# Nanobody side chains at the HuvX interface

The target is heme utilization protein HuvX: MVEKQSHLANLAAYMQTNPEELLEKIAQDHHVTLTQVIQALPGAKIVDGSHFDAIWDEVTTWGEVLFLIHTGDVIAEISGELPSGSHSQKYFNLRHQKGLSGHIKAEHCQHIAFIERNFMKMSTASMIFLNHMGQAMFKIFVGRDEKHQLKADQLEKFRALAKKIN

The starting nanobody, numbered sequentially along its chain: QVQLQESGGGLVQAGGSLRLSCAASGFTFSDYAMGWYRQAPGKEREFVAAIITDDIILYADSVKGRFTISRDNAKNTVYLQMNSLKPEDTAVYYCAATMRLAQYAMIYWGQGTQVTVSS

All structures and effects on binding here are a model's predictions, presumably reasonable, and none has been measured.

## CDR2 and the far end of CDR3

Problem: What does A33D+L58F+A105P, one swap in each CDR, do to the starting nanobody?

Solution: Predicted affinity falls, and the start remains the running best. Binder Phe58 keeps leucine's contact with target Lys121 but loses target Met122. Binder Asp33 only grazes target Met120, as alanine did, while binder Pro105 settles against target Phe119. Elsewhere, binder Ala50 and Ile56 leave target Met120 and His148, respectively, and the backbone of binder Tyr59 loses its hydrogen bond to target Lys121. A loosened CDR2 may be the cost, but no single swap can be blamed.

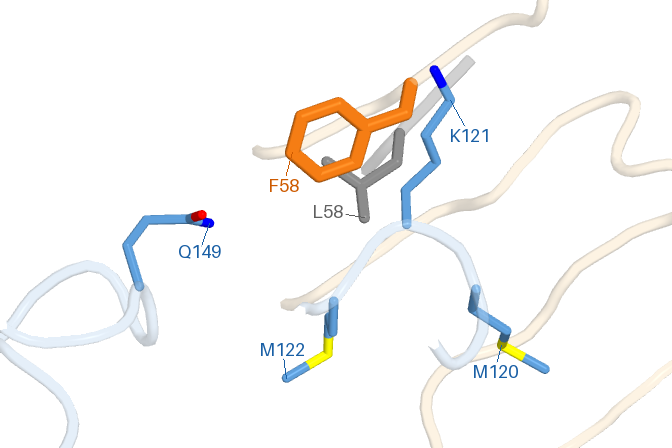
L58F near target Met120, Lys121, Met122 and Gln149, with the old side chain gray, the new one orange and target residues blue. Only one of the repeated predictions is pictured each time, with dashes for its possible hydrogen bonds; only those that persist from model to model count as bonds in the text.

Problem: How does M106R, a positive charge in CDR3, fare?

Solution: It ranks far lower and is dropped. Binder Met106 rests against target Leu22, whereas the arginine design cannot be placed reliably, leaving no new contacts to interpret. A charged group plausibly suits this greasy spot poorly.

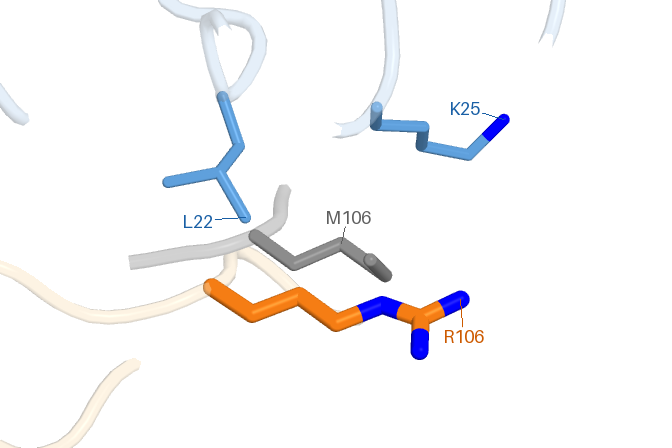
M106R with target Leu22 and Lys25.

Problem: What happens when I107A shortens the next CDR3 side chain?

Solution: Predicted affinity holds about level, and the start stays the running best. Binder Ile107 lies against target Glu20 and Phe119, while alanine only brushes them and target Glu21. Binder Tyr104 loses its packing with target Leu22 and Leu68, but binder Met106 picks up target Ile75, which may partly compensate.

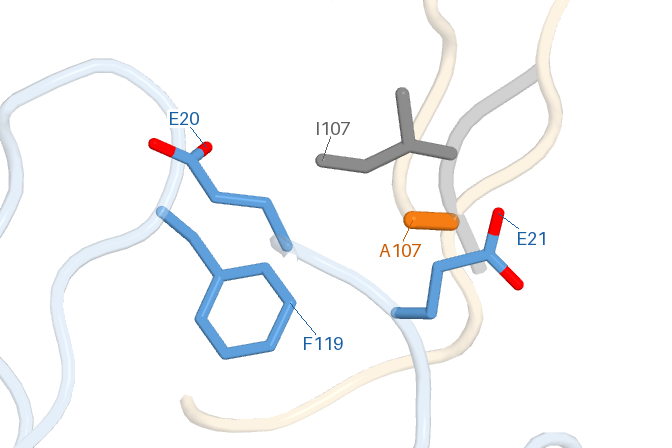
I107A beside target Glu20, Glu21 and Phe119.

Problem: L58N puts a polar amide in CDR2. How does this design compare?

Solution: It comes out ahead in the prediction and becomes the running best. Binder Leu58 leaned on target Lys121 and Met122. Asparagine keeps the lysine contact and forms a hydrogen bond to the backbone of target Met120, which leucine's side chain cannot do. That bond probably outweighs the lost packing, including that between binder Tyr104 and target Leu68.

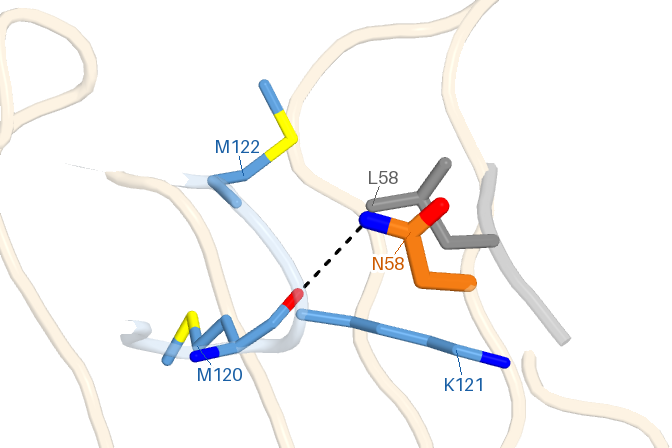
L58N with target Met120, Lys121 and Met122.

## The middle of CDR3

Problem: What does adding a hydroxyl through A102S do?

Solution: The swap is computed to be roughly neutral and is not kept. Binder Ala102 scarcely reaches target Arg144, and serine finds no lasting partner, so little is lost or gained.

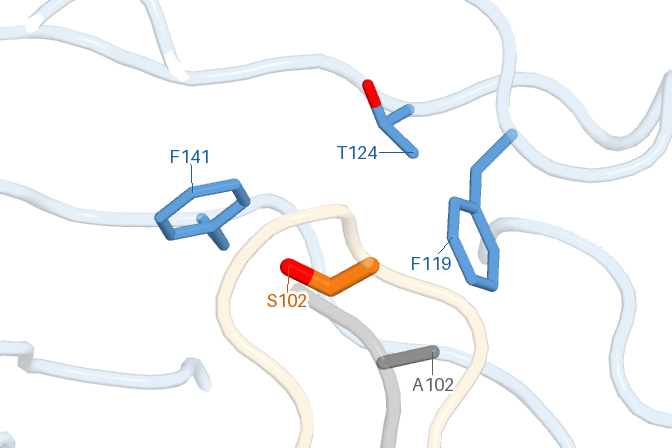
A102S shown with target Phe119, Thr124 and Phe141.

Problem: How does L101R, trading a hydrocarbon side chain for a charged one, affect the design?

Solution: Predicted affinity rises, and L101R joins L58N in the running best. Binder Leu101 only skims target Glu77, and arginine likewise makes light contact with target Glu77 and Leu66. Attraction to the glutamate may contribute, but the clearer changes lie elsewhere. Binder Arg45 gains a salt bridge with target Glu21, binder Gln103 a hydrogen bond to target Arg144, and binder Met106 packing against target Ile75.

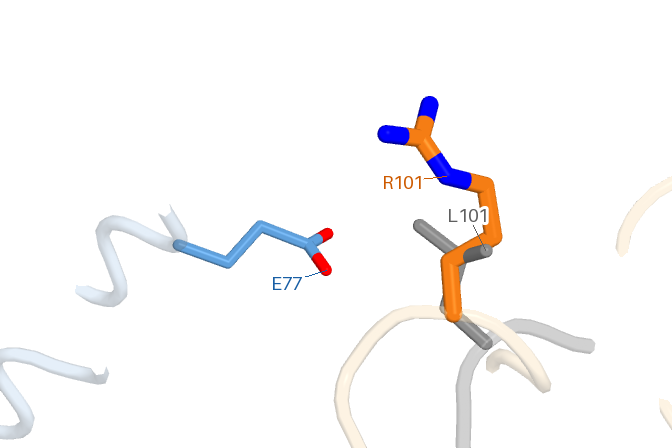
L101R and target Glu77.

## The base of CDR2

Problem: What follows when A50H replaces a methyl group with an imidazole ring?

Solution: The swap is computed to be strongly unfavorable, so alanine stays. Binder Ala50 sits against target Met120. Histidine keeps that contact, hydrogen-bonds to the same residue's backbone and reaches target Lys121, but the nanobody shifts. Binder Ile52 moves from target Met120 to His148, and binder Glu44 and Arg45 lose target Tyr14 and Glu21, respectively. The ring seems too large for the original fit, so a new local bond comes at the expense of the wider interface.

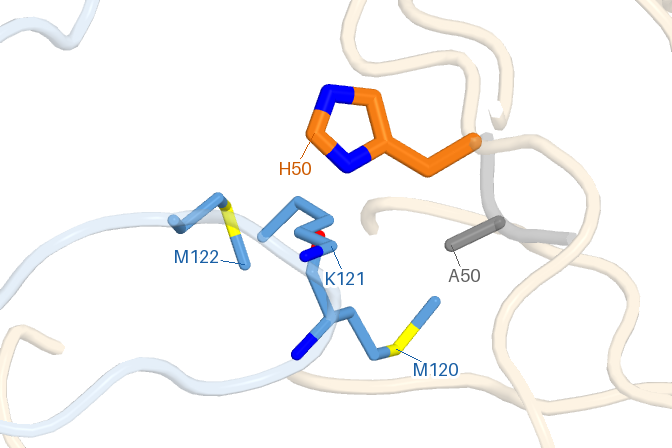
A50H next to target Met120, Lys121 and Met122.

## Along both sides of CDR3

Problem: How does the branched side chain of M106L compare with methionine?

Solution: The design ranks about level, and the running best is unchanged. Binder Leu106 meets target Ile75 just as Met106 does. Taken with the earlier arginine design, this suggests that hydrophobic character matters more here than exact shape.

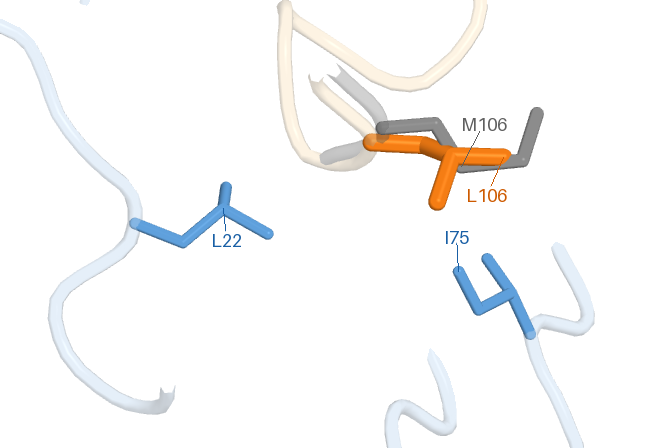
M106L with target Leu22 and Ile75.

Problem: What does I107A do now that the binder carries Asn58 and Arg101?

Solution: Here it is expected to hurt, and isoleucine stays. In the running best, binder Ile107 nestles against target Glu21, Leu22 and Phe119, while alanine holds no stable contact. The same swap was neutral in the starting nanobody, where alanine still brushed the target, so the value of a side chain appears to depend on the surrounding design.

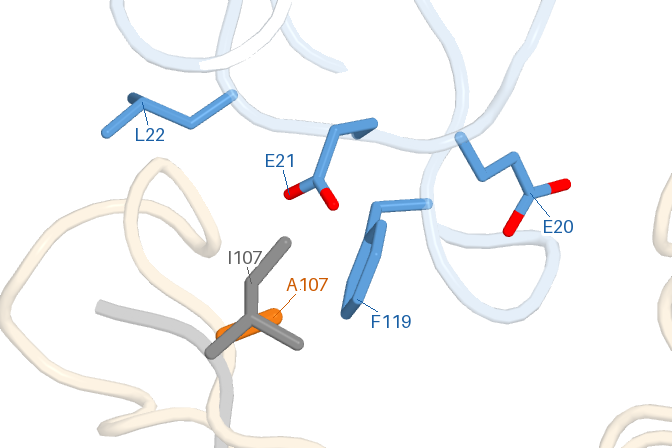
I107A among target Glu20, Glu21, Leu22 and Phe119.

Problem: What is the effect of removing a CDR3 charge with R100L?

Solution: Predicted affinity hardly moves, and the swap is set aside. Arginine and leucine alike make only glancing contact with target His148. Binder Tyr37 loses its hydrogen bond to the backbone of target Met120, without an evident penalty.

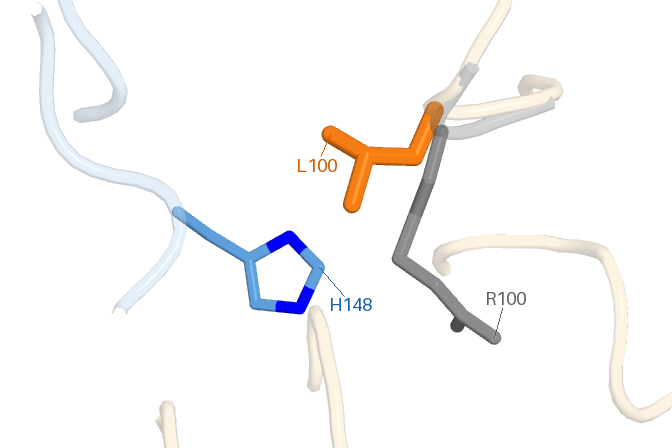
R100L near target His148.

Problem: Q103H exchanges a CDR3 amide for a polar ring. Where does it rank?

Solution: It roughly ties with the running best, which keeps glutamine. Binder Gln103 lies against target Leu66 and Phe141 and hydrogen-bonds to target Arg144. Histidine retains the hydrophobic neighbors and replaces the bond with packing against the arginine, apparently an even trade.

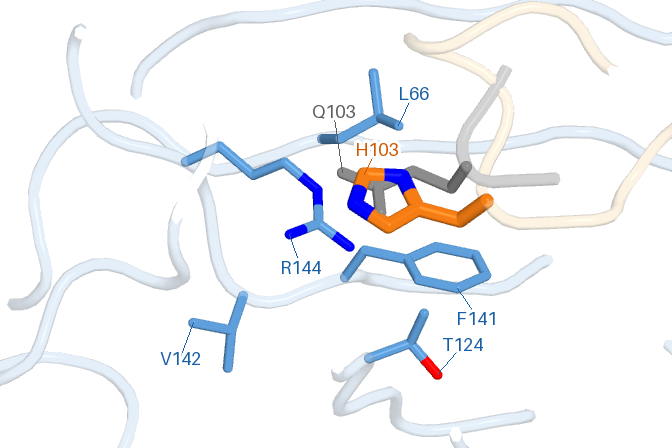
Q103H with target Leu66, Thr124, Phe141, Val142 and Arg144.

Problem: What happens when I107N introduces a polar side chain of similar size?

Solution: The design comes out behind in the prediction and is not carried forward. Binder Asn107 still meets target Phe119 but gives up isoleucine's contacts with target Glu21 and Leu22. Binder Glu44 also parts from target Tyr14, and the salt bridge from binder Arg45 to target Glu21 disappears. In this background, the position seems to need both bulk and hydrophobicity.

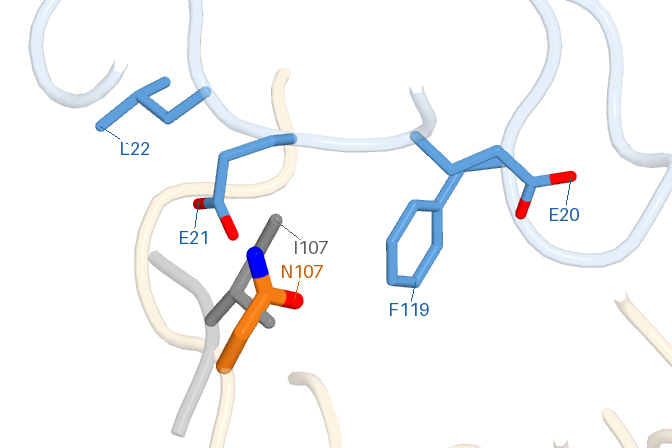
I107N beside target Glu20, Glu21, Leu22 and Phe119.

Problem: How does R100Q, uncharged but still polar, perform?

Solution: The prediction is essentially unchanged, and arginine remains. Binder Gln100 grazes target His148 much as arginine does, consistent with a peripheral position. A new contact between binder Ala105 and target Leu68 brings no clear advantage.

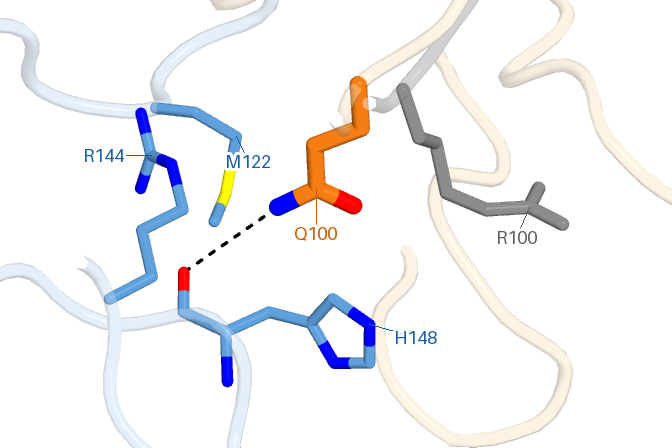
R100Q shown with target Met122, Arg144 and His148.

## Around target Phe119 and Met120

Problem: What does A50M+I52V+A105H do by changing CDR2 and CDR3 together?

Solution: Predicted affinity falls steeply, and none of these swaps is kept. Binder Met50 extends alanine's contact with target Met120 to Met122, while binder Val52 leaves both methionines, which isoleucine touched, for target His148. Binder His105 adds target Leu22 and Phe119 to alanine's contact with Ile75. Meanwhile, binder Glu44, Arg45 and Met106 lose target Tyr14, Glu21 and Ile75, respectively. Crowding at position 50 would agree with A50H, but this design does not isolate it.

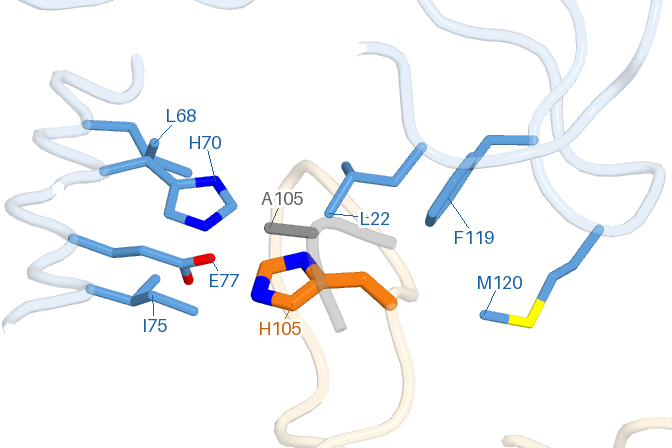
A105H with target Leu22, Leu68, His70, Ile75, Glu77, Phe119 and Met120.

Problem: How does T98A+M99S+A102S, all within CDR3, compare with the running best?

Solution: The combination is computed to be favorable and becomes the running best. Binder Thr98 rested on target Met120, whereas alanine there meets target Phe119. Binder Met99 had no steady partner, and serine lightly touches target Glu77. Binder Ser102 sits against that glutamate, which alanine only skimmed, and binder Arg45 gains a hydrogen bond to the backbone of target Glu20. Small side chains may let the loop settle, with hydroxyls suiting the nearby acid. A102S alone was neutral in an earlier background, and the credit cannot be divided.

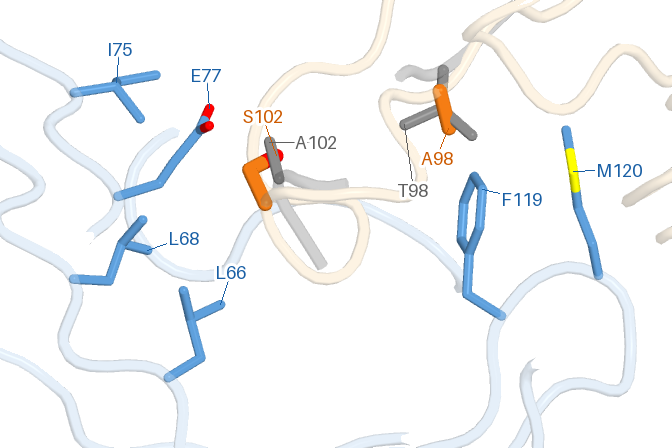
A102S and T98A with target Leu66, Leu68, Ile75, Glu77, Phe119 and Met120.

## CDR3 near target His148

Problem: What comes of Y104P, which puts proline in place of an aromatic residue?

Solution: It is expected to hurt greatly, and tyrosine stays. Binder Tyr104, which started near target Leu22 and Leu68, now lies against target Phe119, Met122 and Thr124 and hydrogen-bonds to target His148. Proline retains only the phenylalanine contact. Binder Glu44 also loses target Tyr14, and binder Arg45 loses target Glu20 and Glu21. Besides removing the aromatic ring, proline restricts the backbone and may distort the loop.

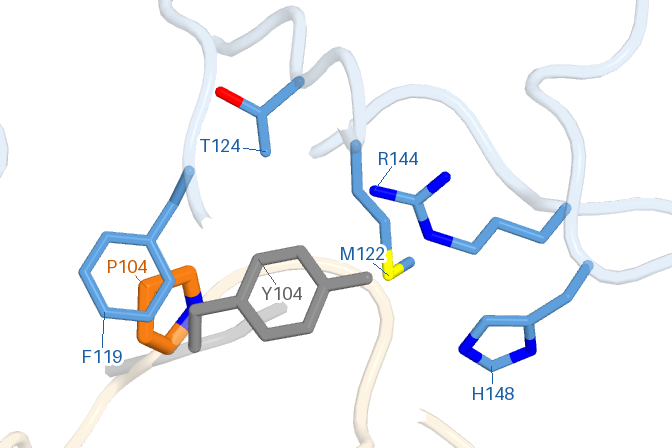
Y104P among target Phe119, Met122, Thr124, Arg144 and His148.

Problem: What does R100L do with binder Ala98, Ser99 and Ser102 around it?

Solution: It makes little difference to the ranking and is not adopted. Binder Arg100 now rests against target His148, while leucine has no persistent contact. That packing apparently adds little to predicted affinity.

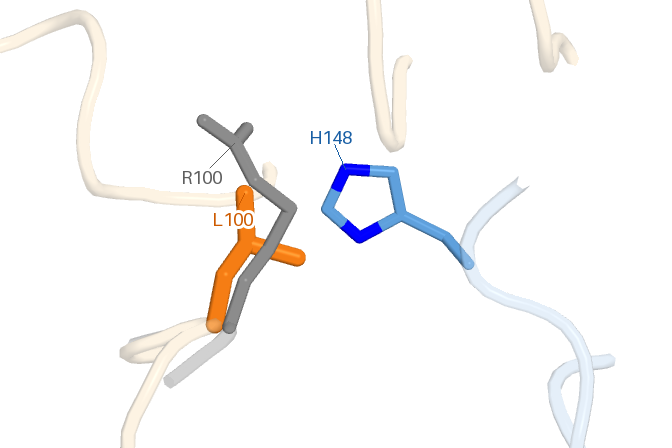
R100L and target His148.

Problem: How does the small, branched hydrophobic side chain of Y104V fare?

Solution: The design ranks lower, so the running best stands. Binder Val104 touches target Phe119 but lacks tyrosine's packing with target Met122 and Thr124 and its hydrogen bond to target His148. Binder Ser102 gains a hydrogen bond to target Glu77, while binder Arg45 loses its bond to the backbone of target Glu20. Valine and proline both fall short, suggesting that tyrosine's reach and hydroxyl matter.

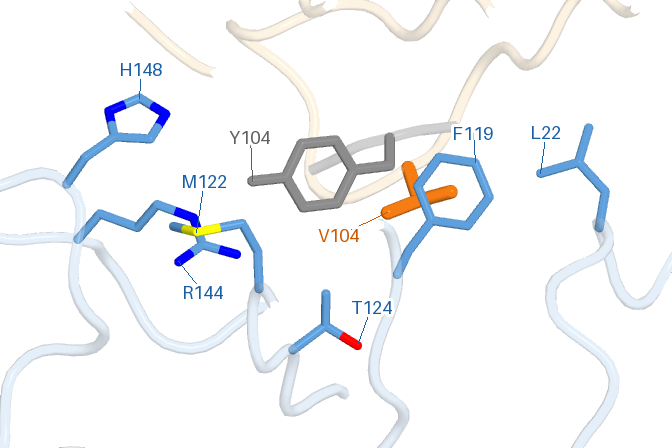
Y104V with target Leu22, Phe119, Met122, Thr124, Arg144 and His148.

## The whole interface

The best design overall carries L58N+T98A+M99S+L101R+A102S. It ranks far higher than the start, and its interface is predicted with confidence.

Its sequence is: QVQLQESGGGLVQAGGSLRLSCAASGFTFSDYAMGWYRQAPGKEREFVAAIITDDIINYADSVKGRFTISRDNAKNTVYLQMNSLKPEDTAVYYCAAASRRSQYAMIYWGQGTQVTVSS

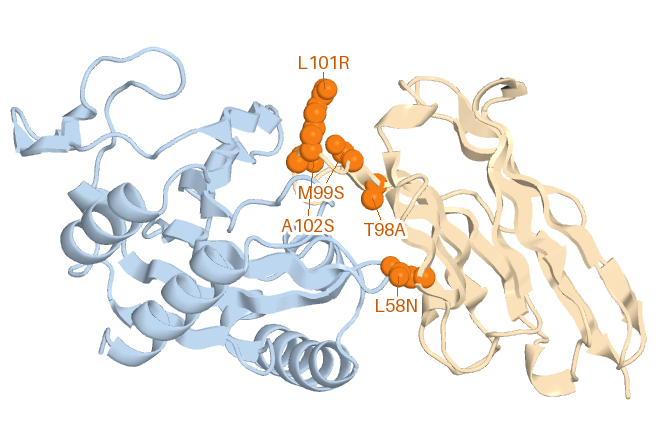
The whole final complex, with HuvX pale blue, the nanobody pale orange and side chains that differ from the start as orange spheres.

The predictions favor a binder that wraps the target stretch from Phe119 to Met122. Binder Tyr37, Phe47, Ala50 and Ile52 surround target Met120, and asparagine at binder position 58 bonds to its backbone. In CDR3, they favor tyrosine at 104, a hydrophobic methionine or leucine at 106 against target Ile75, and isoleucine at 107 against target Leu22 and Phe119.

Around this core, the favored design has complementary polar groups. Binder Tyr37 and Arg45 engage the acidic patch of target Glu20 and Glu21, and binder Arg101 forms a salt bridge with target Glu77. Small residues at binder positions 98, 99 and 102 are supported as a set, while positions 100 and 103 tolerate the alternatives tried.

The predictions argue against bulk at binder position 50, arginine at 106, proline or valine at 104 and, once Asn58 and Arg101 are present, a small or polar residue at 107. They also disfavor swaps that gain local contacts while pulling binder Glu44 and Arg45 away from the target.